Scientist: A strand phenylalanine, with a methionine and an isoleucine nearby, marks this site on a DKNYY family protein from Lishizhenia.

The target sequence, possibly a single domain, is: MKFLRYLILPLLLFSCKKEATTIDFGYDYFGLQEGRFVVYDGMYIFHDKNLVPAHDTTFYKLKTLVGKDYIDNSGRTAREFTRFLWNDATQEWEFKDLYTAIIDGGKAELVEENQRRIKLVFAVTEDKTWDENAYNTQEEINCRYASIGASRTINGIALDTTVAVIKNEYFTFYDHERSYEVYAKGVGMVKKYYQDLRILGEDSTVIETGIEEFLTLTDFGIE

The starting minibinder, 82 residues long, is: MSDEKVTARFYVDVTNAAGKITPYLITEEVPADITDAQIDNIIYLIRVGLWMALTDSDDDDNVGRGITSYTVTPVIEGADDD

A model of the two together, with the target as the first chain:
């Protein structure tokens, strides 16, 4: 009986030590390391049943780059978040816009087009819900997590730890609104889907008008 | 809607970021009087379906080579404009 007691005691001490060192709030889902770049393939579809083509599809490439930190007007440490579009004619990345990215007060914020948007809420847990637009005047966008910690492969890129943010699931007989974003630890956003469609009803496949937008990761790294 | 059906073949060339072209063939039974608008809707559904299937792939052929374009050529059985 004494031999079994010795085996149990060391195992319990080792286990307690490990758990005390594994607090993970999920801050690295947002990918704010200076020099972090992410490249996406984009597909944008404009639907109008009265146009030719009725499903006007545009392909593009988007790059994001996390820059230097600075102190914003409210005294918070912020980072430059620059977006570029690929110009096929010049074979160069063209500046699109400059956003501000912040992790503060348990939230990841992106200031897009002068609007503060809450992209993630920490700790990343299944019971979290928030309004992406809580800090601006735009219509409420209700967000929740799904598939926390899921592994994914996007364009052949293995991503060990991801989370989905489900936004604006609204379905009626005539209106289909759905959006989601996927974030990967050590990267940032790796996938986006947005739809806002008016349809003729459940028995019809005809899209009267609307848009869809797709973004998928193709490359990432440090510049 | 016509009761008569014909075979429609949609020849798809998917171009990835490395410039590799991967061909697909999608075959549908469609009304013989199918309109250009109905064909455009099928082409849209093909693009979305392939985007979703190919970008969530575990296949190494898609590494760093995301989809950048589709070329969809519909060929409708019996649609000869001589």

How do they meet?

Colleague: The structures and outcomes here are all computational predictions, not measured affinities. The binder lays its first helix across the target's strands, putting Val48 on that phenylalanine, target Phe214. The loop after the helix runs past target Asn155. Each variant is compared with the template, the best design so far.

Scientist: What comes of changing binder aspartate 58 to methionine and glycine 64 to aspartate?

Colleague: The variant scores below the template. In the loop, Met58 only grazes target Thr153, as the aspartate does, while Asp64 loses the glycine's faint touch on target Asn155. Glycine allows backbone bends that other residues resist, which may matter, but either change could be responsible.

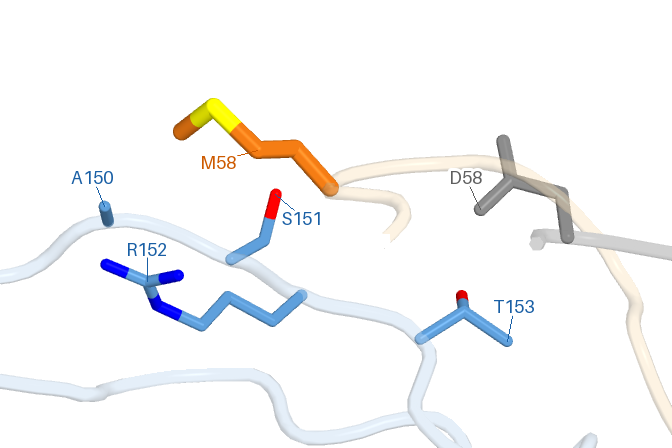
Aspartate 58 to methionine near target Arg152 and Thr153, with the old binder overlaid on the new pose, the old side chain gray, the new orange and target residues blue. Each close-up shows one of several predicted models, with close polar atoms joined by dashes; the description keeps to bonds found in a majority of the models.

Scientist: And valine 48 to glutamate, with glycine 66 to asparagine?

Colleague: The calculation strongly disfavors them and finds no reliable binding arrangement. In the template, Val48 rests on target Phe214 and loop residue Gly66 brushes target Asp41. Burying a charge against an aromatic ring is plausibly costly, though the glycine change may contribute.

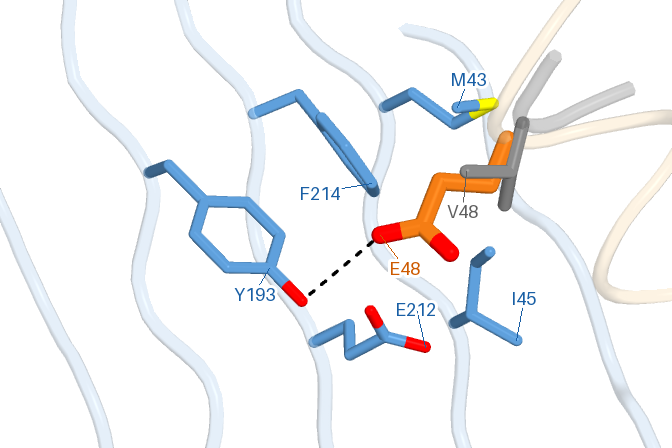
Valine 48 to glutamate, with target Met43, Ile45, Tyr193, Glu212 and Phe214.

Scientist: What about asparagine 62 to histidine and glycine 66 to lysine, both in the loop?

Colleague: That pair is disfavored. His62 trades a light touch on target Asn155 for packing against Gly156. Lys66, replacing a glycine that skims target Asp41, leans on target Thr218 and hydrogen-bonds to its backbone. The added contacts do not explain the drop.

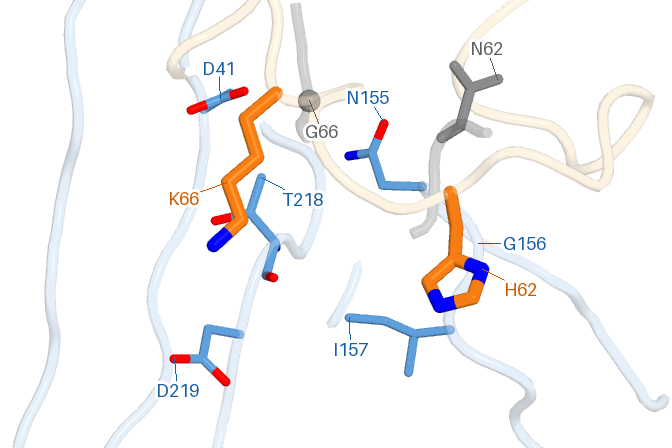
Glycine 66 to lysine and asparagine 62 to histidine, with target Asp41, Asn155, Gly156 and Thr218.

Scientist: On the helix, how do arginine 47 to lysine and aspartate 56 to glutamate fare?

Colleague: They score above the template, and both are carried forward. Lys47, like the arginine, hardly reaches target Met43 and Thr57. Glu56 keeps the salt bridge to target Lys191 and now also packs against it. Its extra methylene may give a more comfortable reach, although the two changes share the credit.

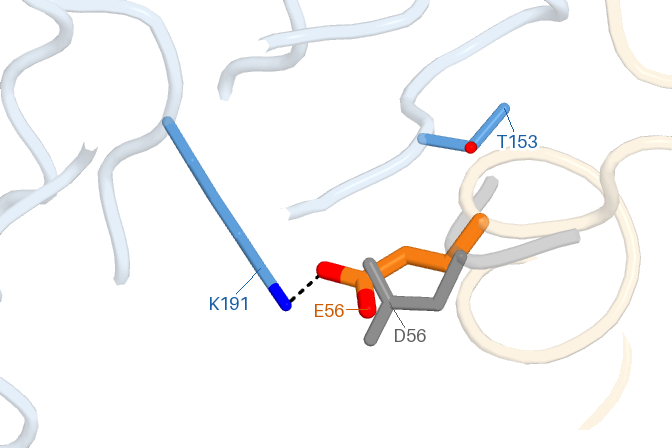
Aspartate 56 to glutamate, with target Thr153 and Lys191.

Scientist: What does tryptophan 51 to threonine do?

Colleague: The calculation disfavors it. From the helix, Trp51 spreads over target Asp41, Gly42, Met43, Phe59, Phe214 and Thr216, whereas threonine reaches only Met43. Hydrogen bonds appear from binder Asn41 to the backbone of target Thr205 and from binder Asp58 to target Thr153, but apparently cannot replace a broad ring covering a largely nonpolar patch.

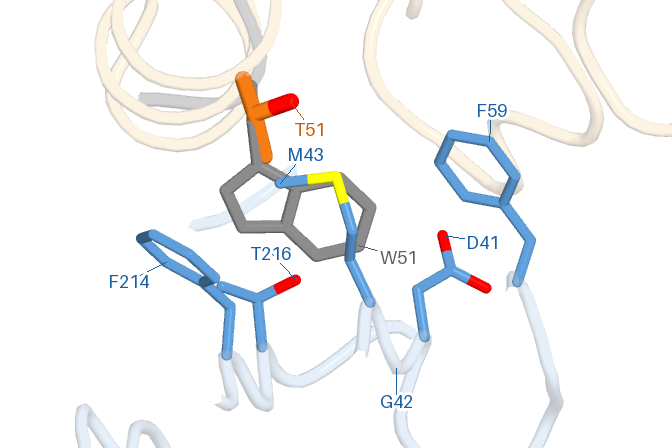
Tryptophan 51 to threonine, with target Asp41, Gly42, Met43, Phe59, Phe214 and Thr216.

Scientist: Suppose we change glutamate 56 to lysine and aspartate 58 to glutamate.

Colleague: The result scores below the template. Lys56 gives up the salt bridge and just skirts target Lys191 and Thr153. Glu58 loosens the packing that Asp58 has on Thr153 in this template. Placing a positive charge by the target's lysine is a likely cost, though it is not isolated.

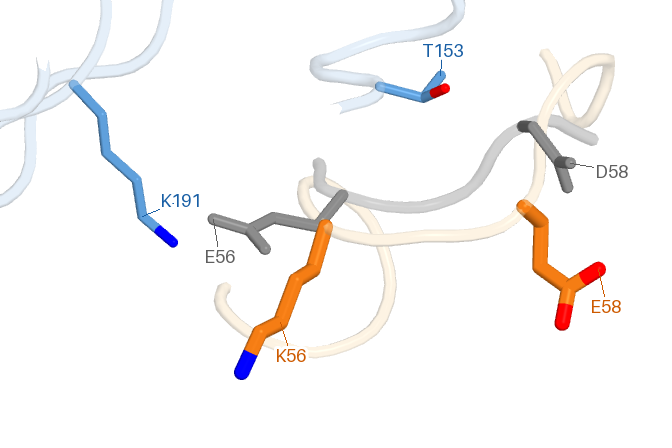
Glutamate 56 to lysine and aspartate 58 to glutamate, with target Thr153 and Lys191.

Scientist: And tyrosine 44 to phenylalanine, together with aspartate 58 to glutamine?

Colleague: This variant scores far below the template, with no dependable placement on the target. The helix's Tyr44 nestles among target Ile45, His47, His55, Ile207 and Glu212, hydrogen-bonding to that glutamate. Phenylalanine keeps the ring but lacks the hydroxyl, so that bond may be important. Replacing Asp58, which sits against target Thr153, could also hurt.

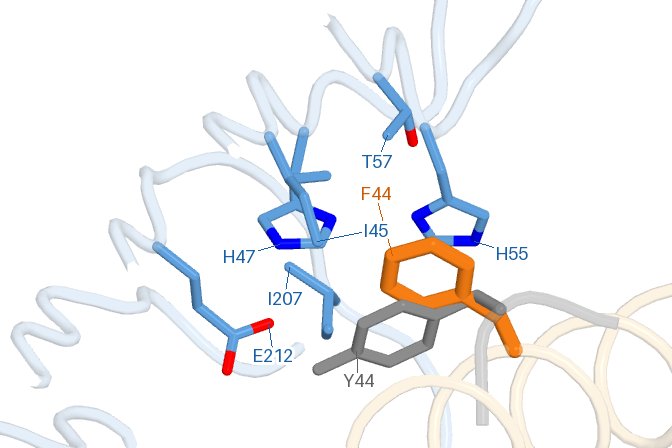
Tyrosine 44 to phenylalanine, with target Ile45, His47, His55, Thr57, Ile207 and Glu212.

Scientist: What about aspartate 40 to histidine?

Colleague: It scores about level, so the template stays. Either side chain at this helix position makes only glancing contact with target His55, suggesting that little depends on its charge.

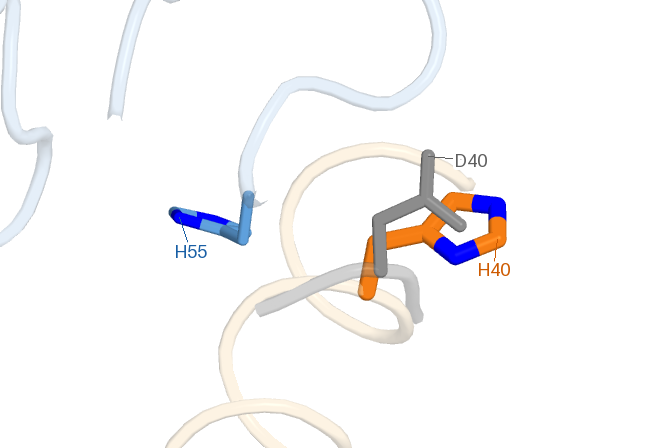
Aspartate 40 to histidine, with target His55.

Scientist: And serine 57 to asparagine, in the loop?

Colleague: The calculation has no real preference, and serine is kept. Ser57 lightly touches target Thr153, Asn155 and Gly156, while asparagine brushes only Thr153. Such marginal contacts seem cheap to lose.

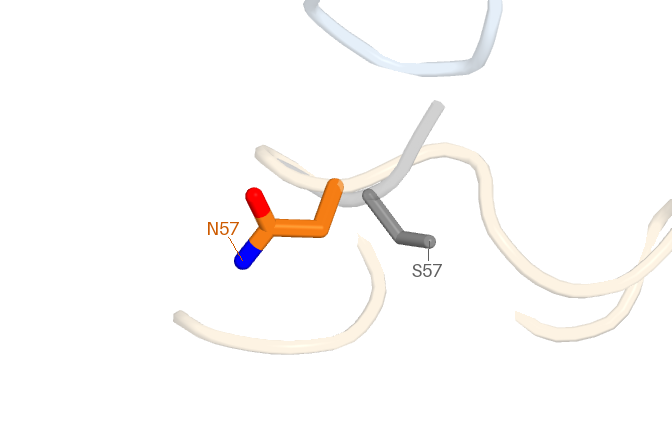
Serine 57 to asparagine, with no target residue near enough to draw.

Scientist: How does arginine 65 to lysine compare?

Colleague: It is favored, and Lys65 joins the template. In the loop, the arginine hydrogen-bonds to the backbone of target Asn155, whereas lysine merely grazes target Asp41, Asn155 and Thr218. The charge is unchanged and a hydrogen bond is lost, so these contacts leave the gain unexplained.

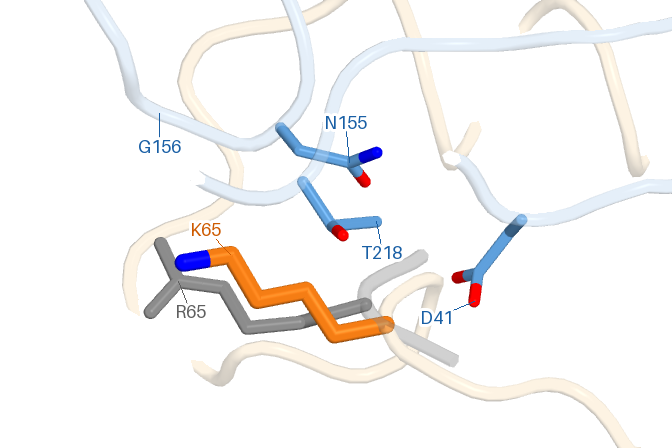
Arginine 65 to lysine, with target Asp41, Asn155, Gly156 and Thr218.

Scientist: What happens with valine 48 to isoleucine and threonine 55 to asparagine?

Colleague: They are heavily disfavored. Ile48 stays on target Phe214 and also reaches Ile45. Asn55 still bonds through its backbone to target Asn155 and adds a hydrogen bond to target Asp41, but loses the threonine's packing on Thr216. Perhaps isoleucine crowds the helix against the strands, or the threonine's methyl group is missed. The pair cannot tell us which.

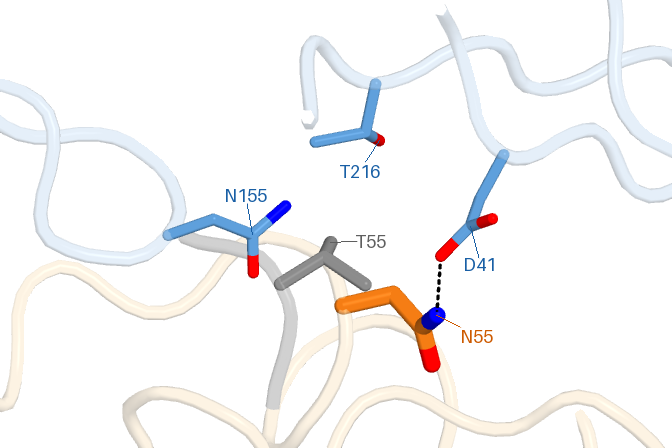
Threonine 55 to asparagine, with target Asp41, Asn155 and Thr216.

Scientist: And leucine 45 to alanine, on the binder's helix?

Colleague: Alanine scores below leucine. Neither holds a lasting contact with the target. Elsewhere, binder Asn41 gains a hydrogen bond to target His55, binder Glu56 a salt bridge to target Arg152, and binder Ile67 a backbone bond to target Asp41. None of this explains the loss; the leucine may support the binder's own fold.

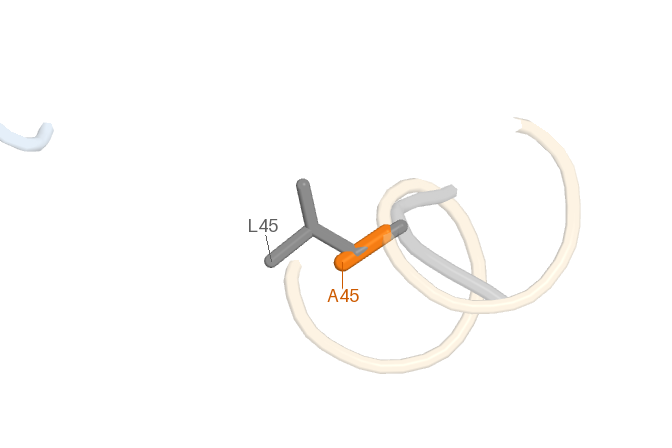
Leucine 45 to alanine, with no target residue within drawing range.

Scientist: What of glycine 66 to lysine, now paired with serine 69 to asparagine?

Colleague: The calculation disfavors this by a wide margin. Lys66 retains the backbone hydrogen bond that Gly66 now makes to target Asp41, but presses against target Lys61, bringing like charges together. On the binder's third strand, Asn69 grazes target Phe59 just as serine does, and binder Asn41 gains a bond to the backbone of target Thr205. Repulsion may contribute here. More generally, every variant replacing Gly66 is disfavored, hinting that the loop needs glycine, though each carries a second change.

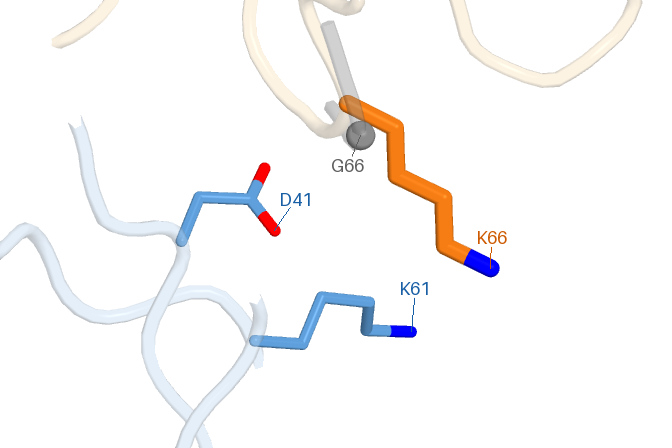
Glycine 66 to lysine, with target Asp41 and Lys61.

Scientist: How about alanine 17 to serine and tyrosine 70 to methionine?

Colleague: This pair scores above the template, and both changes are kept. Loop position 17 has no persistent target contact either way. On the third strand, Met70 packs against target Phe59, as the tyrosine does. A flexible, sulfur-bearing chain may fit that ring better, but the contacts look alike and Ser17 could act indirectly.

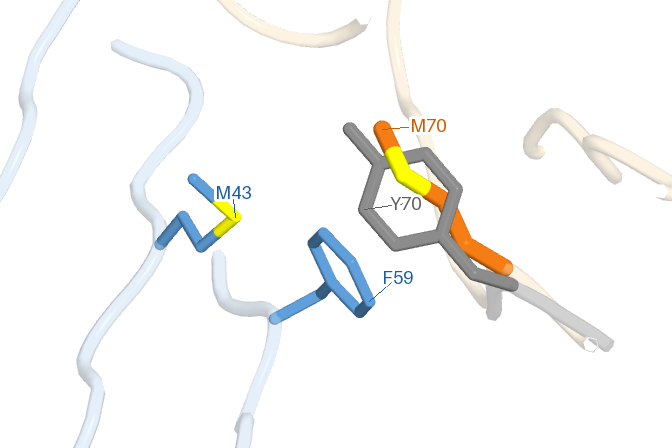
Tyrosine 70 to methionine, with target Met43 and Phe59.

Scientist: And isoleucine 39 to valine, with serine 57 to glycine?

Colleague: The score is essentially unchanged, so neither is adopted. Helix position 39 makes no steady contact with either side chain. Gly57 keeps the backbone-to-backbone hydrogen bond that Ser57 makes with target Gly156 in this template and adds one to Asn155, while binder Asp58 stops packing on target Thr153. Position 57 seems to work mainly through its backbone, which fits the tolerance of asparagine too.

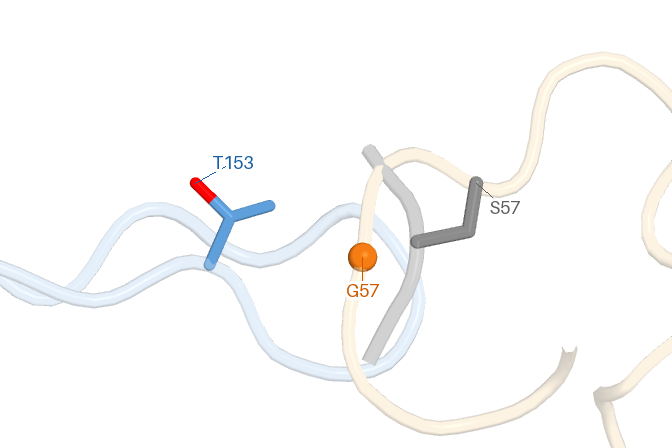
Serine 57 to glycine, with target Thr153.

Scientist: Which design is best overall?

Colleague: The one that adds Ser17, Lys47, Glu56, Lys65 and Met70 to the start. It scores far above the starting design, and its predicted interface is confident. In this model, Lys65 rests on target Thr218 and hydrogen-bonds to its backbone.

Its sequence is: MSDEKVTARFYVDVTNSAGKITPYLITEEVPADITDAQIDNIIYLIKVGLWMALTESDDDDNVGKGITSMTVTPVIEGADDD

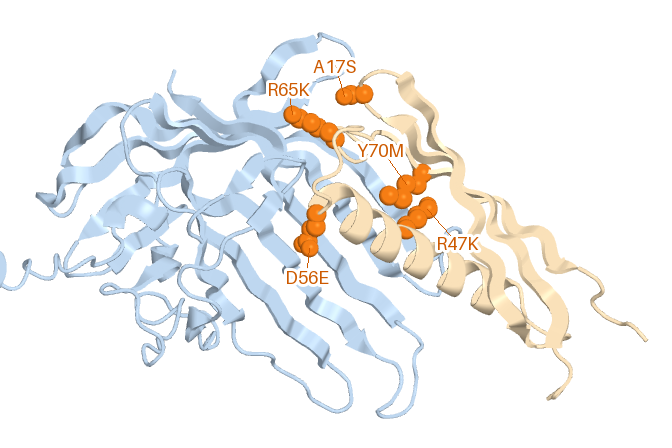
The final complex, with the target pale blue, the binder pale orange and side chains that differ from the start as orange spheres.

Scientist: So what does this target want from a binder?

Colleague: The predictions favor a helix with a broad aromatic, Trp51, over target Met43, Phe59 and Phe214, and a compact nonpolar Val48 on Phe214. They also favor a hydroxyl-bearing ring, Tyr44, reaching target Glu212, Thr55 against target Thr216, and an acidic Glu56 facing target Lys191. Beyond the helix, the preferred binder makes backbone bonds to target Gly156 and Asp41, with lysine at 65, glycine at 66, and nonpolar Ile67 and Met70 on target Phe59. Binder positions 40 and 57 appear tolerant.

Avoid shrinking Trp51 or trimming binder Leu45, since each is disfavored alone. On the weaker evidence of paired changes, avoid charge or extra bulk at 48, losing the hydroxyl at 44, positive charges beside target Lys191 or Lys61, and replacing Thr55, Asp58 or the loop glycines. Added hydrogen bonds do not by themselves improve predicted binding here.